# Designing a minibinder against a Bacillota PBP-family protein

Target, a phospholipid-binding protein of the PBP family from Bacillota: MKIKILNLSEGYLADDYSKYAKQELKREGVPFVSFPIEFTNLPNNTKSVALTFIDYDSVPVCGFPWIHWLASDISPKKNILAENSSDINNAEFIQGCNSWISPLANIDNPKIIHQYGGPTPPDKDHDYTLTVYALDKELNLKNGYFLNEFIRASKDHILEKVEITVKGRK

Starting minibinder, 73 residues: SLKELVKLSVETGDKEKAFEYLKEAMVLIFEENGPDVAKIIKARKEYLSLFPEDMRSDAKKVQNEVLVDKLGF

Folding the sequences together gives this model.
């Protein structure tokens, strides 16, 4: 299985997906336009694709990893998720709850917390980890699911997973 | 104090100034307290309590915009 993030600039997320996005591409300061992803060479018995997008470099900032995107039940027949595929009004897959729900941010707007919420690293460039899972079943989670629910539902159904990193500019 | 300026601006009905002072206060609090999540949560609640119920949604949006800009993730 091969994963490629499109529209990188020297390993960095482009401005539209991150901190330097124009105001019309942010909600309450959170970048909401998801980056395009290509995935190919899925295992033969793949029934669904899922992903997590997590900042582990946030631990020195706030004490815990920050979840930027959870998605599941992505069709294995697609080889690309287009730009802004995360838009909750048009998404063709299920999306989990990102960390903007934290008491630190206290956001309750589903158009922020139930889709992609882009990188905004404050102290230095952060490495963001995209993990893509090829699963042997559809998980049938509900929109707004939490990471622990995904972990529990997927653990015995992972055919292959691939991690790649992308940089978010300070 | 910026806390007193927020209180006064709310009491006099000057919404624009209330949000401006709130923004200034949040910038200082987030910059001074960094990874101290407990202090930041406490300060956010204290400043929100200065606003009437019908203004709290907009006040939270101001705080969140500062949070993303100054702490970020």
């Amino acid at each position: 299985m091969k994963i490629k993030i499109l529209n990188l600039s020297e390993g960095y997320l482009a401005d539209d997906y991150s901190k330097y996005a124009k105001q019309e591409l942010k909600r309450e300061g959170v970048p909401f336009v998801s980056f395009p992803i290509e995935f190919t060479n899925l295992p033969n018995n793949t029934k669904s694709v899922a992903l997590t997008f997590i900042d582990y470099d946030s631990v020195p900032v706030c004490g815990f990893p920050w979840i930027h995107w959870l998605a599941s039940d992505i069709s294995p027949k697609k080889n690309i998720l287009a730009e802004n595929s995360s838009d909750i009004n048009n998404a063709e897959f299920i999306q989990g709850c990102n960390s903007w729900i934290s008491p630190l941010a206290n956001i309750d707007n589903p158009k922020i917390i139930h889709q992609y919420g882009g990188p905004t690293p404050p102290d230095k460039d952060h490495d963001y980890t995209l993990t893509v899972y090829a699963l042997d079943k559809e998980l049938n989670l509900k929109n707004g699911y939490f990471l622990n629910e995904f972990i529990r539902a997927s653990k015995d159904h992972i055919l292959e997973k691939v991690e790649i990193t992308v940089k978010g500019r300070k | 104090s910026l806390k007193e300026l927020v209180k006064l601006s709310v009491e006099t009905g000057d919404k624009e100034k209330a949000f401006e002072y709130l923004k200034e206060a949040m910038v200082l609090i987030f910059e001074e307290n960094g990874p101290d999540v407990a202090k930041i949560i406490k300060a956010r609640k204290e400043y929100l309590s200065l606003f009437p119920e019908d203004m709290r949604s907009d006040a939270k949006k101001v705080q969140n915009e500062v949070l993303v800009d100054k702490l970020g993730f």

The site consists largely of loops. Binder helix 3 lies against target C62 and P103–A105, while helix 4 spans target E28, G29, W100, L104, A105 and I107. The binder's last residue, F73, sits among target V61, C62 and W66 and hydrogen-bonds through its backbone to target T120 and Y128.

All structures and changes in binding here are computed predictions, not measurements.

## 1. G34→R/K60→T/G72→W

Swapping in G34→R/K60→T/G72→W is predicted to leave a much weaker binder, so the starting design remains the running best. Originally, both binder glycines graze target V61, and binder K60 skims target N106. The variant cannot be placed reliably. Bulky replacements may crowd the loops, but no mutation is isolated.

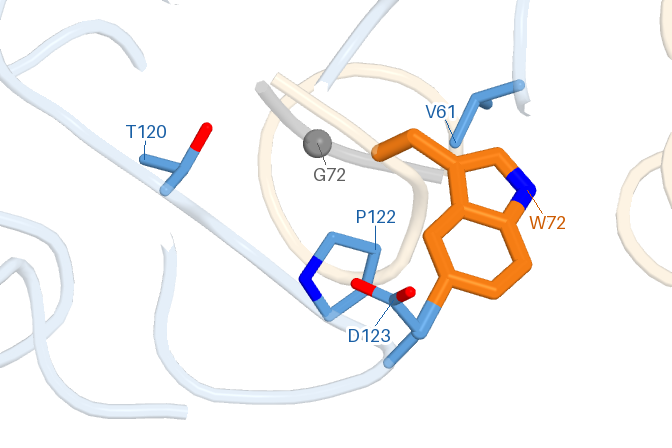
G72→W near target V61, T120 and P122, with the old side chain gray, the new one orange and target residues blue. Dashes in these pictures mark polar contacts in a single prediction; the text goes by what most predictions agree on, which may be fewer bonds.

## 2. I40→M/L71→M/F73→I

The I40→M/L71→M/F73→I variant's predicted binding underperforms the running best. Beforehand, binder I40 rests on target L104, binder L71 brushes target V61 and P122, and binder F73 meets target V61, C62 and W66. With no dependable model of the new complex, the cause stays open.

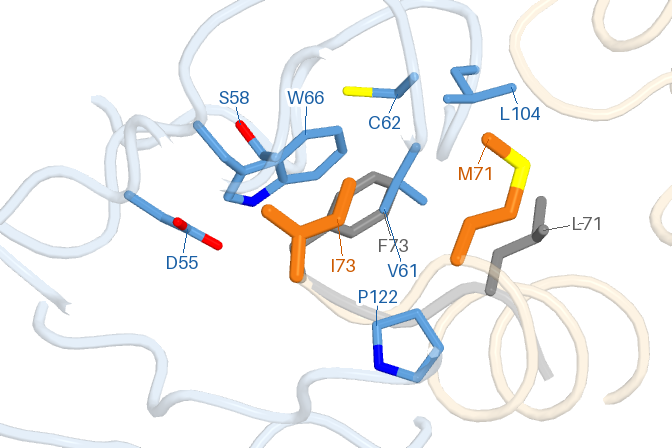
F73→I and L71→M with target V61, C62, W66 and P122.

## 3. V37→N

On this prediction, V37→N would make binding stronger, and it is carried forward. Valine in binder helix 3 simply leans on target C62 and L104. Asparagine keeps the L104 contact and hydrogen-bonds to the C62 backbone, so the gain probably comes from giving that backbone a polar partner of similar size.

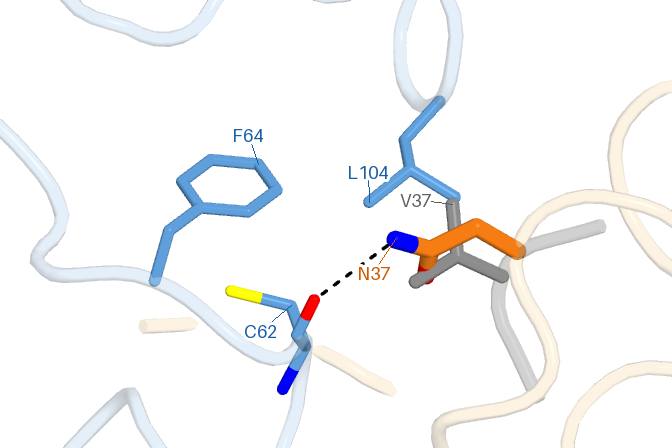
V37→N beside target C62, F64 and L104.

## 4. K60→E/E65→T

When introduced into this binder, K60→E/E65→T impairs predicted binding and is dropped. Binder K60 lies against target N106 and bonds to its backbone; glutamate still hydrogen-bonds to N106 but loses the packing. Binder E65 rests on target E28, which the shorter threonine hardly reaches. Either loss could matter.

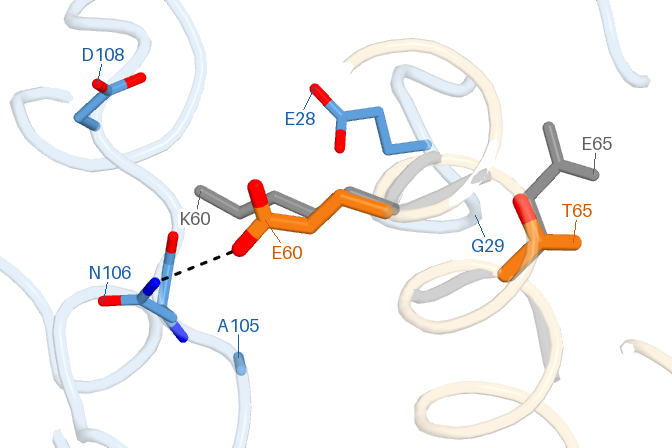
K60→E/E65→T with target E28, G29 and N106.

## 5. F73→W

Swapping in F73→W is expected to leave a weaker binder, so phenylalanine stays. Tryptophan preserves the packing against target V61, C62 and W66 and the backbone bonds to target T120 and Y128, and it also reaches target L104. The contacts do not explain the decline.

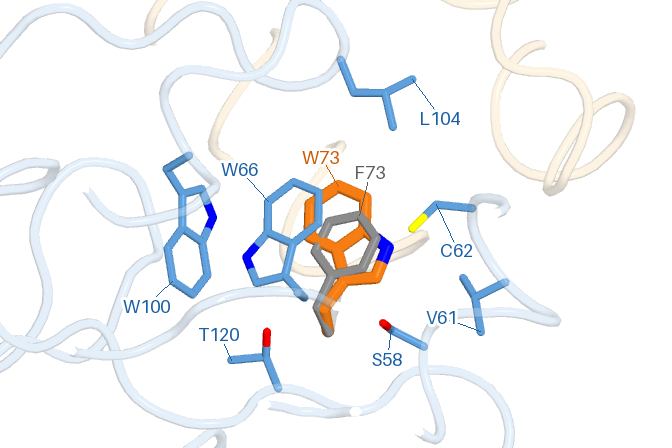
F73→W among target V61, C62, W66 and L104.

## 6. E65→V/V68→A/F73→P

The E65→V/V68→A/F73→P variant outperforms the running best in modelled binding and replaces it. Binder V65 keeps the contact with target E28 without pairing like charges. Binder A68 stays on target G29, meets target W100 and trades packing on target T120 for a backbone hydrogen bond.

Binder P73 exchanges target V61 and C62 for D55 and S58, while still holding W66, T120 and Y128. Binder L67 also gains target W100, and the binder's G72 backbone bonds to T120. Smaller side chains may let the tail settle closer, though the mutations share the credit.

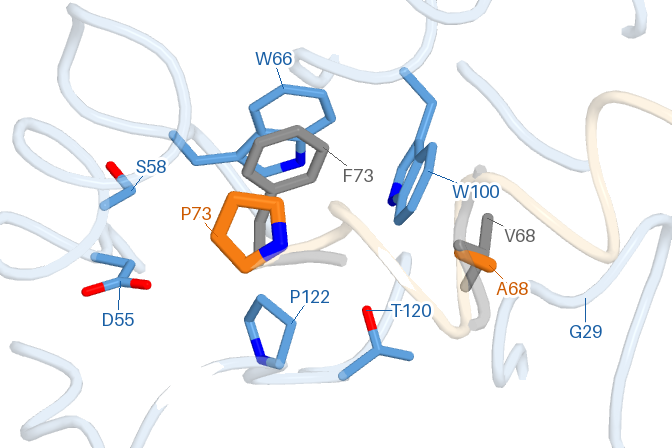
F73→P and V68→A with target G29, S58, W66, W100 and T120.

## 7. R44→W

On this prediction, R44→W would make binding far weaker, and it is discarded. Arginine in binder helix 3 hydrogen-bonds to the backbone of target L104 and A105. The variant has no convincing placement, plausibly because a rigid, bulky indole cannot serve that backbone as a flexible polar side chain does.

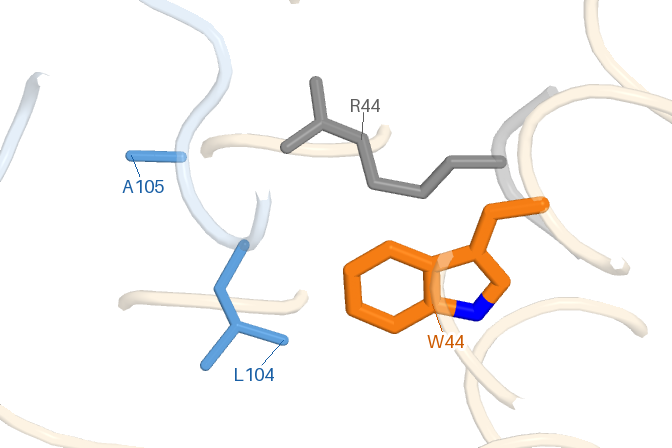
R44→W beside target L104 and A105.

## 8. P35→V/K61→D/L71→R

Introducing P35→V/K61→D/L71→R severely impairs computed binding, leaving the running best unchanged. Binder P35 and L71 only graze the patch around target V61, whereas binder K61 lies against target E28. Aspartate could repel E28, but with simultaneous mutations and no trustworthy structure, that is conjecture.

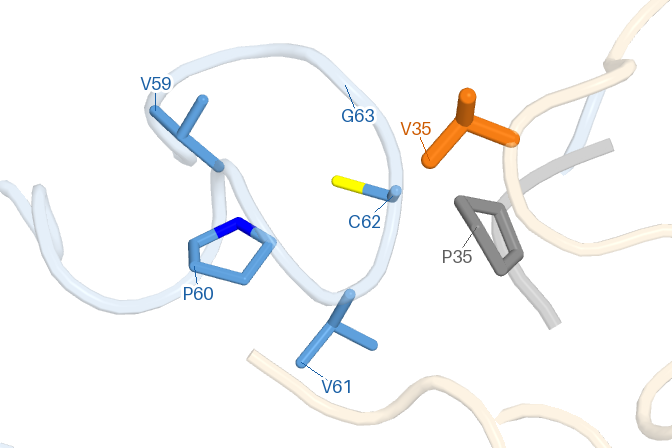
P35→V near target P60, V61 and C62.

## 9. P35→S/G72→S

Swapping in P35→S/G72→S is predicted to give a stronger binder, and both serines are kept. Binder position 35 remains peripheral. Binder S72 retains glycine's backbone bond to target T120, adds a side-chain bond to it and nestles against target W66 and W100. Meanwhile, binder L67 and A68 lose W100, and A68 loses its T120 bond. S72 looks the likelier contributor but is not tested alone.

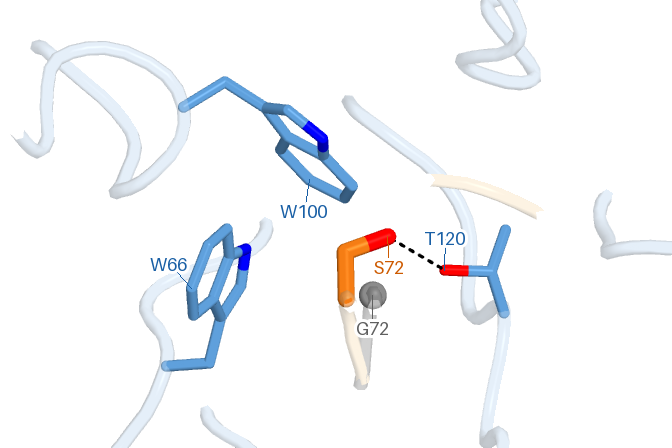
G72→S with target W66, W100 and T120.

## 10. K70→T/L71→M

The K70→T/L71→M variant's computed binding falls short of the running best. Both helix 4 positions skim target P122 before and after, and methionine loses only a faint touch on target L104. Such marginal contacts offer little explanation.

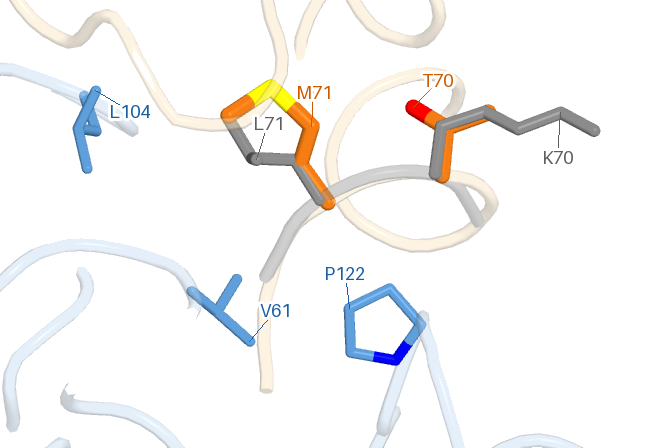
K70→T/L71→M near target V61, L104 and P122.

## 11. K3→F/K70→T/L71→M

On this prediction, K3→F/K70→T/L71→M would make binding much weaker, and it is set aside. Binder T70 still skims target P122, and binder M71 now rests on target L104. The only difference from variant 10 is K3→F in helix 1, where neither residue steadily touches the target, so the extra cost may arise within the binder.

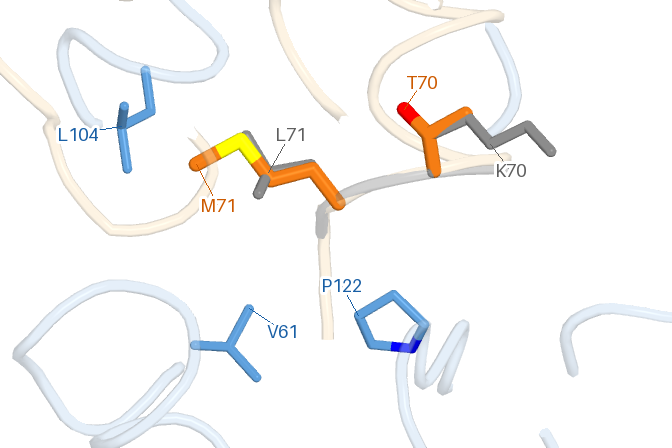
L71→M and K70→T with target V61, L104 and P122.

## 12. D36→N/R44→Q/L67→F/L71→M

When introduced together, D36→N/R44→Q/L67→F/L71→M improves predicted binding and becomes the running best. Where binder L67 meets only target A105, phenylalanine also reaches target W66 and L104, a hydrophobic surface suited to a ring. Binder Q44 keeps the bond to the L104 backbone but releases A105, and binder K60 shifts its bond from the target's N106 backbone to that of A105.

Binder N36 makes no steady contact, M71 stays marginal and S72 loses target W66. F67 is a plausible source of the gain, though it is not isolated.

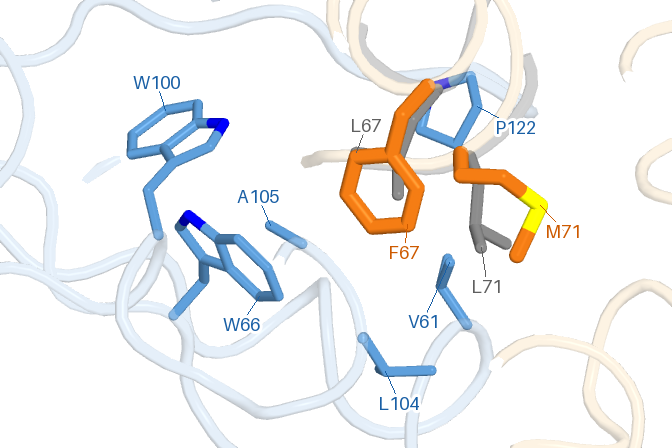
L67→F and L71→M with target V61, W66, L104 and A105.

## 13. N37→H/K60→P/A68→S/M71→D

Swapping in N37→H/K60→P/A68→S/M71→D is expected to leave a far weaker binder, and none of it is kept. The mutations replace the side chains bonding to the target's C62 and A105 backbones and put polar groups near target G29 and V61. Proline may also distort helix 4. No reliable complex emerges to distinguish these causes.

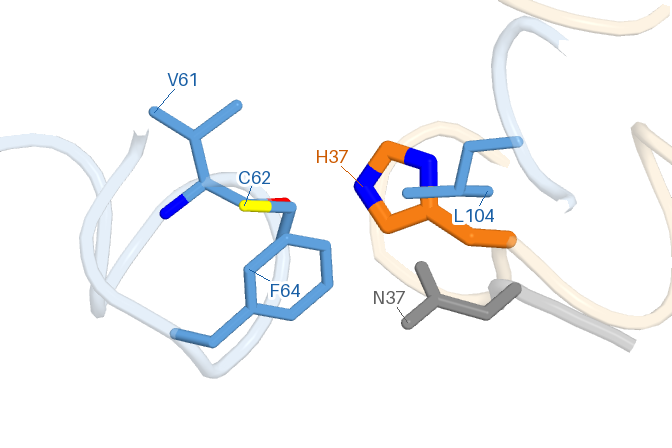
N37→H, laid onto the earlier design's pose, with target C62, F64 and L104.

## 14. P73→T

The P73→T variant's predicted binding underperforms the running best, so proline stays. Threonine maintains backbone bonds to target T120 and Y128, adds a hydrogen bond to target D55 and reaches target V61, P122 and H126, but it loses target W66. Proline's rigidity, together with its fit against W66, may outweigh those additions.

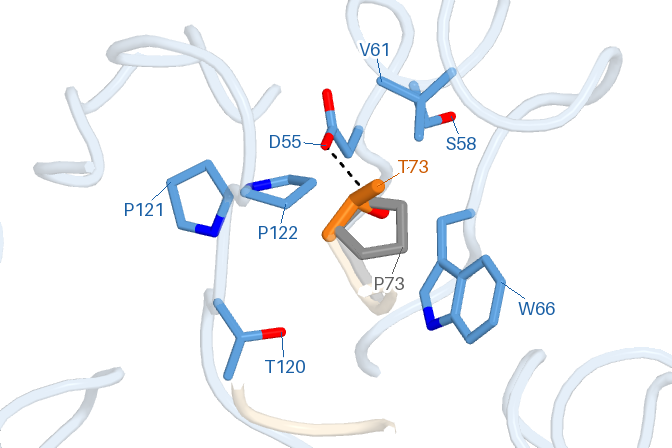
P73→T among target D55, S58, W66 and T120.

## 15. I41→M/K60→M/N64→W/S72→D

On this prediction, I41→M/K60→M/N64→W/S72→D would make binding far weaker, and the running best stands. Binder I41 covers target P103 and L104, while binder K60, N64 and S72 hydrogen-bond to target A105, E28 and T120, respectively. Disrupting these bonds together could explain the result, but the variant's position on the target is uncertain.

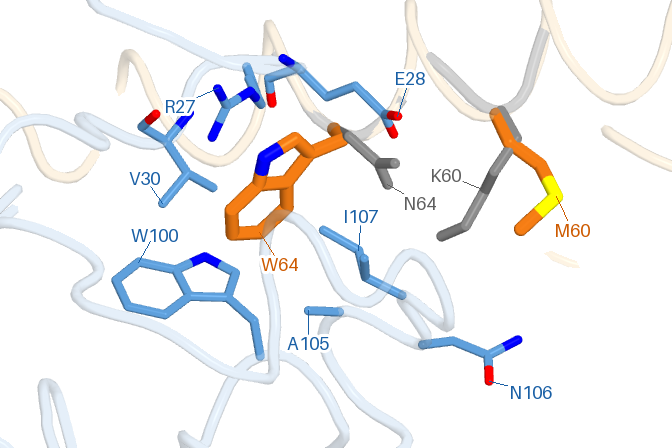
N64→W and K60→M, laid onto the earlier design's pose, with target E28, A105, N106 and I107.

## 16. V65→A

When introduced into this binder, V65→A impairs modelled binding and is not adopted. Valine in helix 4 sits against target E28, whereas alanine scarcely reaches E28 or G29. Like threonine in variant 4, it suggests that losing this packing is costly.

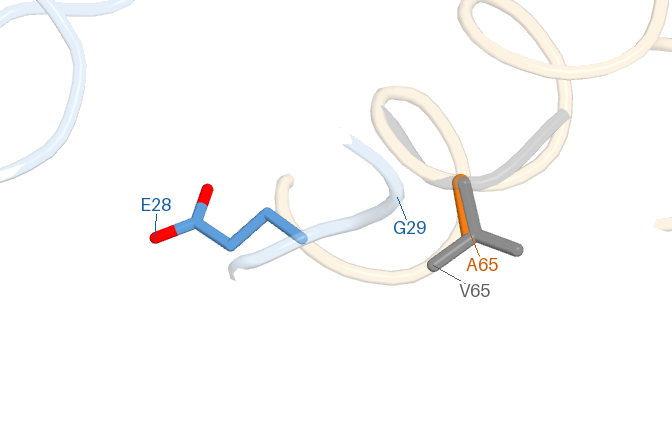
V65→A beside target E28 and G29.

## 17. G34→M/F67→V

Swapping in G34→M/F67→V is predicted to leave a much weaker binder, and both mutations are dropped. Binder V67 holds target L104 and A105 but loses target W66. In exchange, binder M34 settles on target V61, binder S35 bonds to the target's P60 and V61 backbones, and binder A68 regains its bond to target T120. Losing the aromatic contact, or glycine's freedom in the loop, may cost more than these contacts return.

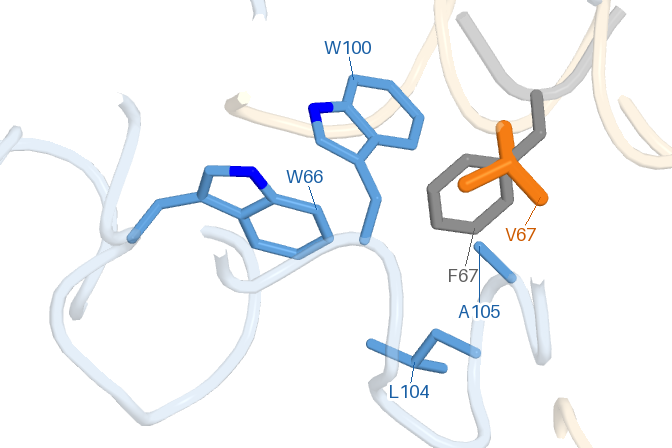
F67→V with target W66, W100, L104 and A105.

## The final design

Variant 12 is the overall best and is predicted to bind far better than the start. It carries P35→S/D36→N/V37→N/R44→Q/E65→V/L67→F/V68→A/L71→M/G72→S/F73→P.

Final sequence: SLKELVKLSVETGDKEKAFEYLKEAMVLIFEENGSNNAKIIKAQKEYLSLFPEDMRSDAKKVQNVVFADKMSP

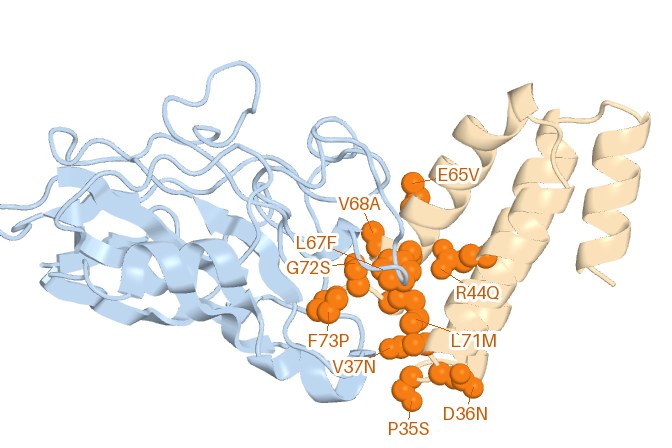
The final complex, with the target pale blue, the binder pale orange and side chains that differ from the start as orange spheres.

## What this target wants

The predictions favor hydrophobic cover for target L104, surrounded by hydrogen bonds to the target's backbone. Binder I40, I41 and F67 supply the cover, with the aromatic ring extending to target W66. Binder N37, Q44 and K60 supply polar partners for target C62, L104 and A105. Of the retained mutations, only V37→N shows a gain on its own.

Around target E28, the favored binder presents K61, a hydrogen-bonding N64 and a valine at 65 large enough to make contact. Its end is compact: A68 against target G29, S72 bonded to target T120, and P73 against target W66 with its backbone held by target T120 and Y128.

The predictions disfavor tryptophan at binder position 44 or 73, threonine at 73 and alanine at 65. On evidence from combined mutations only, they also discourage large residues at 34 or 72, aspartate at 61, proline at 60 and valine at 67. Extra contacts alone do not ensure better predicted binding.